The target is RutF, an NADH-FMN oxidoreductase of the flavin reductase (DIM6/NTAB) family, from Pseudomonadota. The site in question spans helices, strands and loops, mixing hydrophobic side chains with charged ones, many of them arginine or lysine.

The target's sequence is: MTQTFVPGPDTSRHFRDALGCFSTGVTIVTCRSPEGPLGITVNSFAAVSLDPPLVLWSPAKDSDRYDAFMAAEHYAIHVIGSDQEALAMSFARKGAAFEGLEVSENDAGVPVLPQSLARFDCQIAARHDGGDHSILVGRVLLAQHRGGEPLLFVRGKFGRFMGVKDGG

The starting design is a 72-residue minibinder: SRRELLEEAERELENLRQFYEDNGYSFDEEDLEDGEEPSESYRQFREGLRDIMEDYPDFYMDDEELREFLRR

Nothing here is measured; both structures and outcomes are computed predictions. Each mutation is made on the best binder so far, called the working design.

Should we expect threonine in place of Ser26 to boost binding? No, expect little change. Either residue in this binder loop hydrogen-bonds to the target's Arg16, as suits their shared hydroxyl. A backbone bond to the target's Arg13 appears, while binder Gly24 loses one to target Gly20.

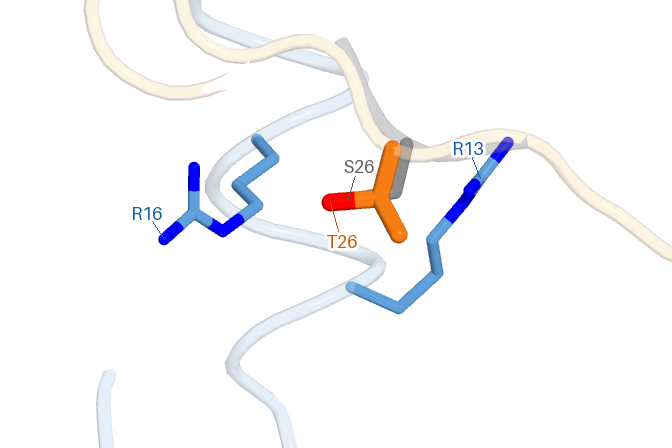
Threonine (orange) in place of Ser26 (gray), with target residues Arg13 and Arg16 in blue. These views use one predicted model apiece and draw its polar contacts as dashes; a bond that most other predictions lack is treated as absent in the text.

Were the binder to carry asparagine in place of Asp22, how would it fare? Likely on par with the working design. Charged or neutral, this loop residue only grazes the target around Ala60 and His133, so there seems little to disturb.

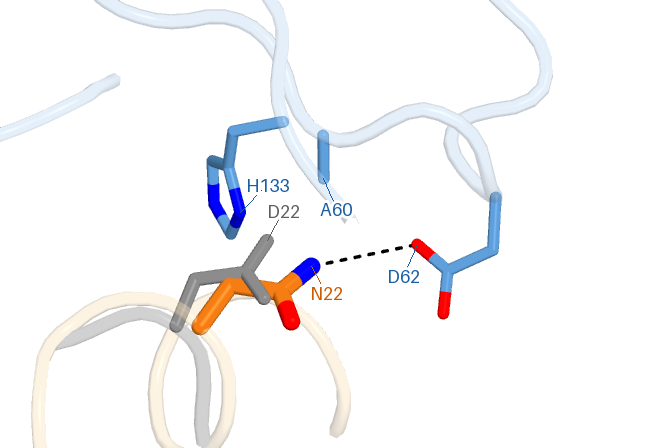
Asparagine in place of Asp22, with target Ala60, Asp62 and His133.

Is aspartate in place of Phe19 likely to harm binding? Yes, the predicted harm is severe. From the first helix, phenylalanine nestles among the target's Thr41, Val42, Ala92, Phe153 and Phe158. The variant cannot be placed reliably on the target, probably because burying a charge in that greasy pocket is costly.

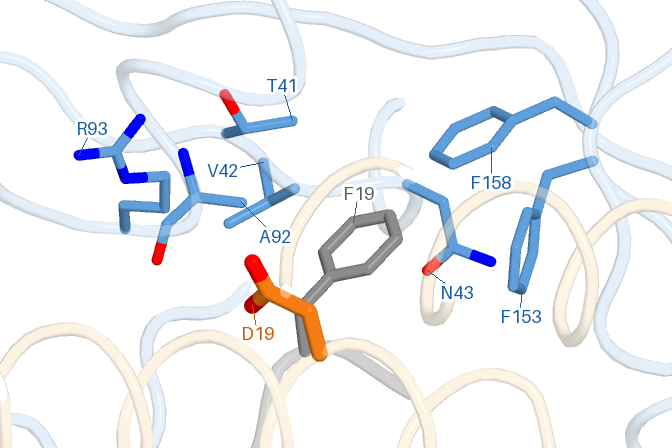
Aspartate in place of Phe19, laid onto the earlier pose, with target residues including Val42, Ala92, Phe153 and Phe158.

Might a design with glutamate in place of Ser26 bind more poorly? No, predicted binding is similar. The hydrogen bond to the target's Arg16 becomes a salt bridge. Backbone bonds appear at binder positions 21 and 26 but vanish at 24 and 27, so the changes may cancel.

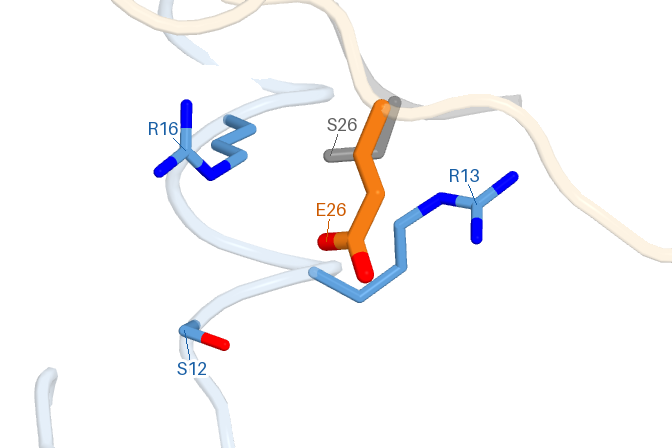
Glutamate in place of Ser26, with target Ser12, Arg13 and Arg16.

Does serine in place of Gln44 gain or lose affinity? Likely neither. Glutamine reaches from the second helix to the target's Lys157 and Phe158, hydrogen-bonding to the latter's backbone. The shorter serine only skims the surface, which suggests those contacts are dispensable.

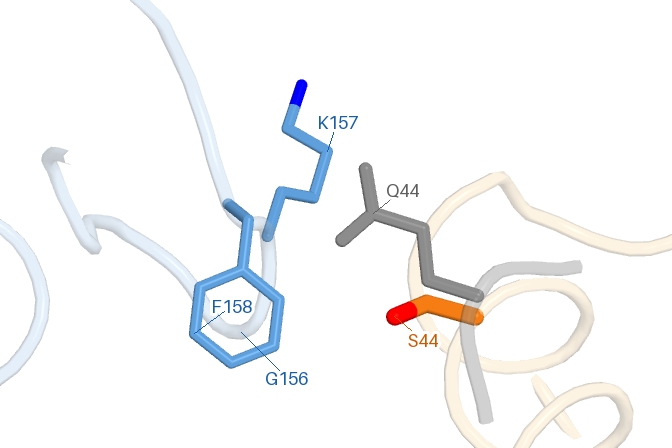
Serine in place of Gln44, with target Gly156, Lys157 and Phe158.

Tyrosine in place of Ser26: good idea or bad idea? Neither, really, as modelled binding holds steady. The ring lies against the target's Arg13 and Arg16, perhaps offsetting the hydrogen bonds lost here and at binder Gly24. Serine stays.

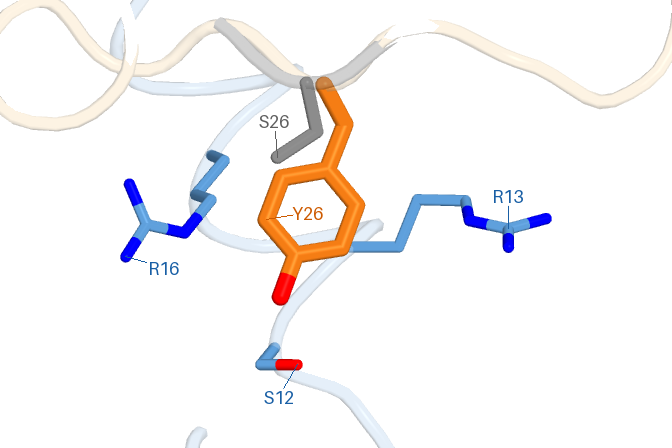
Tyrosine in place of Ser26, with target Ser12, Arg13 and Arg16.

Should we expect tyrosine in place of Ile52 to strengthen binding? No, expect a steep decline. Isoleucine, on the second helix, rests against the target's Arg93. The larger ring may not fit there, though without a trustworthy pose for the variant that remains a guess.

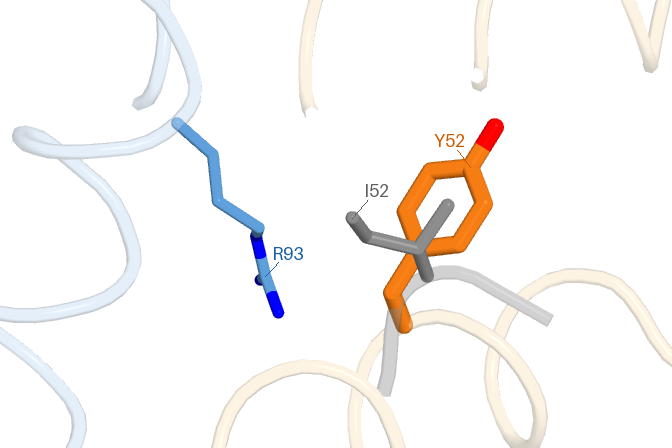
Tyrosine in place of Ile52, with target Arg93.

How would the binder fare with glutamine in place of Tyr25? Likely as well as the working design. The loop gives up its packing against the target's Arg155 and Gly156, and binder Gln44 loses its contacts too. The contacts don't explain why this costs so little.

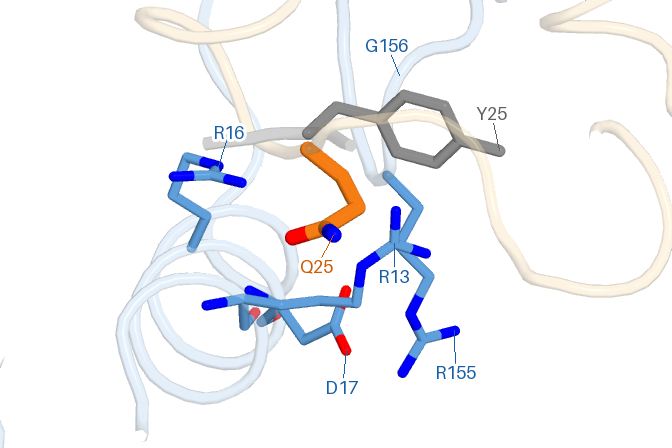
Glutamine in place of Tyr25, with target residues including Arg16, Arg155 and Gly156.

Is phenylalanine in place of Tyr20 likely to hurt binding? No, it is predicted to help. Both rings reach from the first helix to the target's Phe153 and Gly156, so the contacts show no cause. Plausibly, tyrosine's hydroxyl is shielded from water without gaining a partner. Phe20 joins the working design.

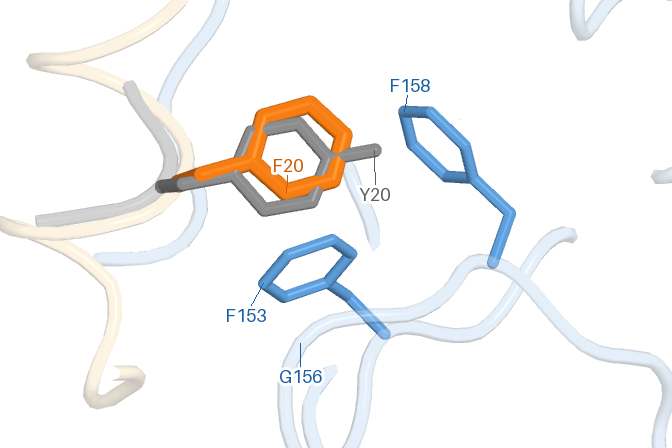
Phenylalanine in place of Tyr20, with target Phe153, Gly156 and Phe158.

Might leucine in place of Asp51 weaken binding? No, it is expected to stay similar. Aspartate, on the second helix, hardly reaches the target's Arg93, and leucine merely brushes that residue and Met89, probably burying too little surface to matter.

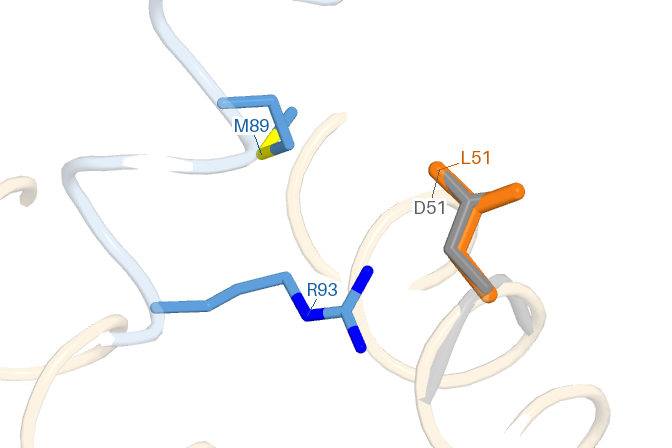
Leucine in place of Asp51, with target Met89 and Arg93.

Would affinity rise or fall with glutamine in place of Phe20? It is predicted to fall sharply. The ring that covers the target's Phe153 and Gly156 is gone, and no dependable pose emerges. A flexible, polar amide seems a poor substitute on this nonpolar patch.

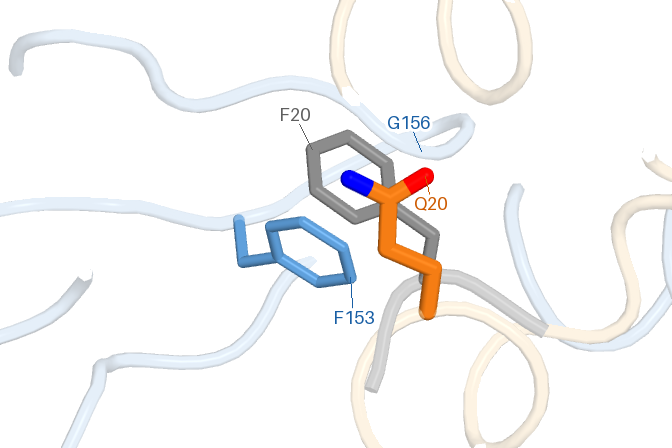
Glutamine in place of Phe20, with target Phe153 and Gly156.

Valine in place of Phe19: good or bad for binding? Bad, as predicted binding drops. Valine still meets the target's Ala92 but falls short of the rest of the pocket, although binder Phe20 picks up target Phe158. The loss is milder than with aspartate, suggesting that both greasiness and size count.

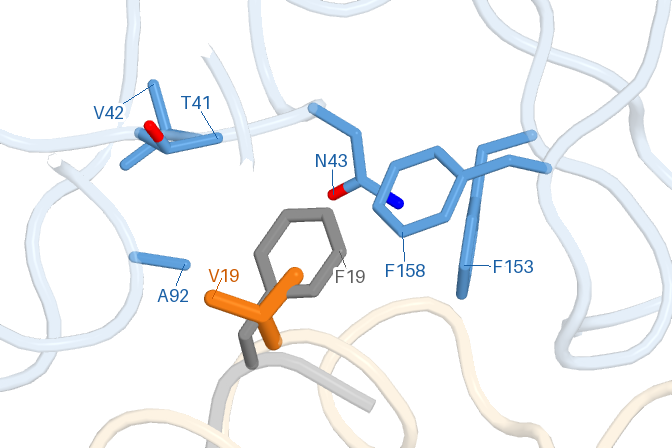
Valine in place of Phe19, with target residues including Val42, Ala92, Phe153 and Phe158.

Should we expect a boost from tyrosine in place of Asp55? No, expect a decline. This second-helix aspartate forms a salt bridge with the target's Arg93, whereas tyrosine only grazes the target's Lys94 and Glu99. The missing charge pair is the likely cause.

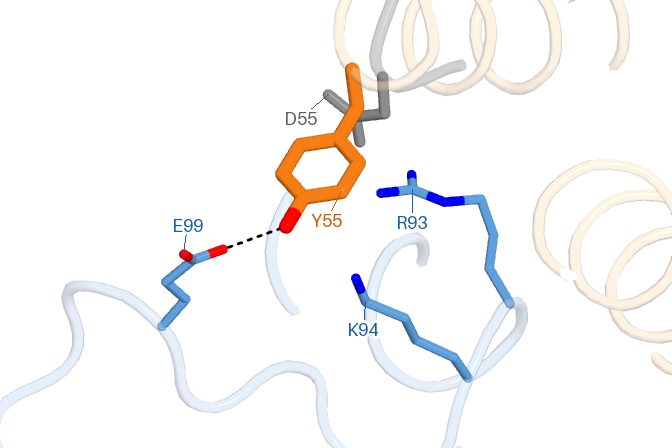
Tyrosine in place of Asp55, with target Arg93, Lys94 and Glu99.

Were the binder to carry methionine in place of Asn23, how would it do? Likely better than the working design. In the loop, asparagine hydrogen-bonds to the backbone of the target's Asn43 and touches its Phe153. Methionine instead settles against target His133, while binder Phe20 gains contact with target Met89. The new packing may outweigh the lost bond, and Met23 is carried forward.

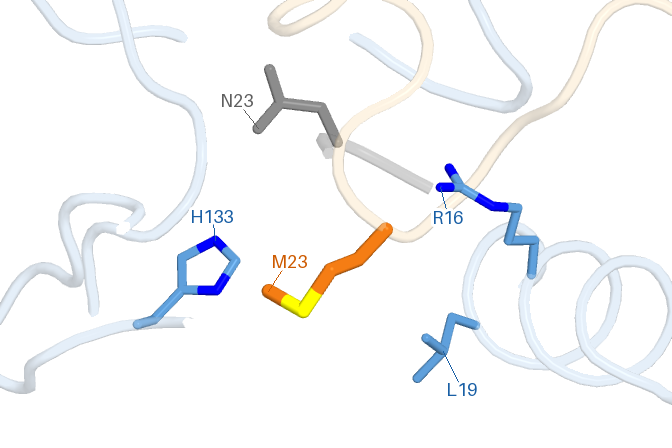
Methionine in place of Asn23, the old binder laid onto the new pose, with target Arg16, Leu19 and His133.

With Met23 present, is tyrosine in place of Phe20 likely to be harmful? Yes, weaker binding is predicted. The ring keeps the target's Phe153 and Gly156 but loses its Met89, and binder Ser41 stops packing against target Gly156. Again the hydroxyl appears unwelcome.

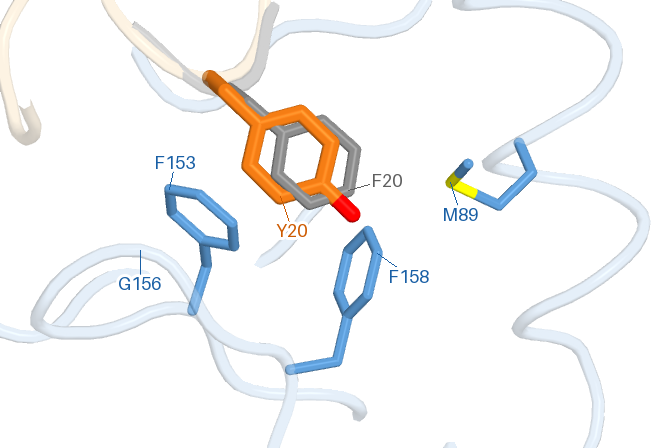
Tyrosine in place of Phe20, with target Met89, Phe153, Gly156 and Phe158.

Might a design with leucine in place of Glu21 bind less well? Yes, poorer binding is expected. At the end of the first helix, glutamate's backbone hydrogen-bonds to the target's Arg16, which leucine scarcely contacts. Since leucine has the same backbone atoms, the negative charge may be what draws the arginine close.

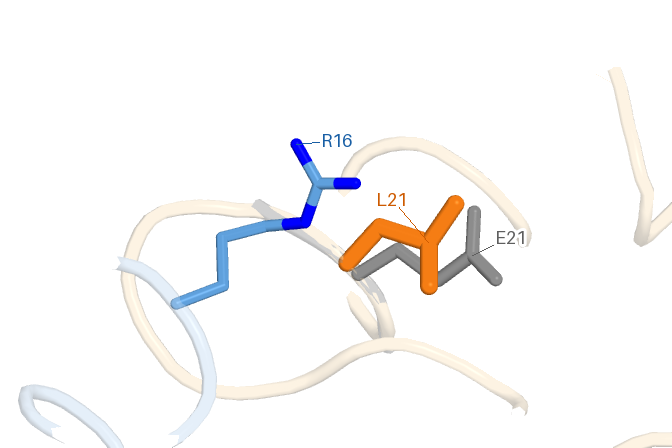
Leucine in place of Glu21, with target Arg16.

Does leucine in place of Glu12 gain or lose affinity? It is predicted to lose a great deal. Leucine still leans from the first helix onto the target's Arg93 and Lys94, but cannot form glutamate's salt bridges with them, and binder Asp55 loses its bridge too. New bridges from binder Arg11 and Asp51, to target Asp64 and Arg93 respectively, apparently fail to compensate.

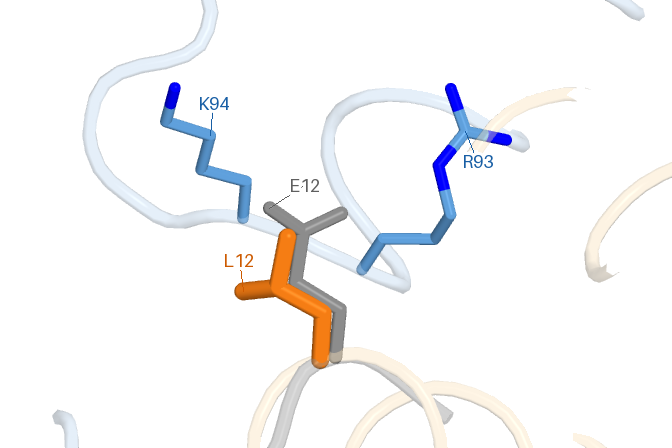
Leucine in place of Glu12, with target Arg93 and Lys94.

Arginine in place of Glu47: good idea or bad idea? Neither, with computed binding about level. On the second helix, a like-charge encounter with the target's Glu85 becomes a salt bridge. That looks favorable, and the contacts don't explain the lack of benefit. Glutamate stays.

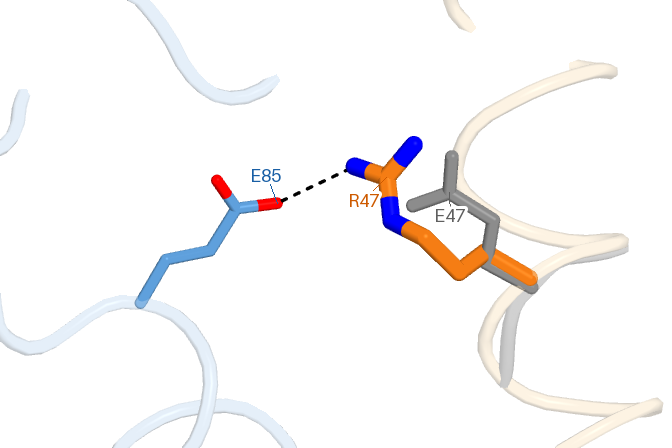
Arginine in place of Glu47, with target Glu85.

The best design overall carries phenylalanine in place of Tyr20 and methionine in place of Asn23. It is predicted to bind far better than the starting design, through a confidently modelled interface.

Its sequence is: SRRELLEEAERELENLRQFFEDMGYSFDEEDLEDGEEPSESYRQFREGLRDIMEDYPDFYMDDEELREFLRR

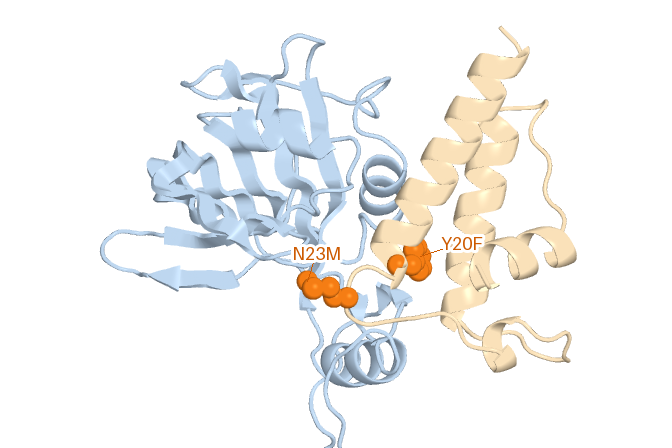
The final complex, with the target pale blue, the binder pale orange, and its Phe20 and Met23 as orange spheres.

For this target, the predictions favor a first helix with phenylalanines at binder positions 19 and 20, covering the hydrophobic surface around the target's Met89, Ala92, Phe153 and Phe158. They also favor acidic side chains at 12 and 55 to meet the target's basic Arg93 and Lys94 patch, with isoleucine at 52 alongside. Where the first helix gives way to the loop, they prefer glutamate at 21, near target Arg16, and methionine at 23, against target His133. Binder positions 22, 25, 26, 44, 47 and 51 tolerate the mutations tried, without gain.

The predictions argue against smaller or more polar side chains at 19 and 20, even an added hydroxyl at 20, against a bulky ring at 52, and against trading the acids at 12, 21 or 55 for uncharged, greasier residues.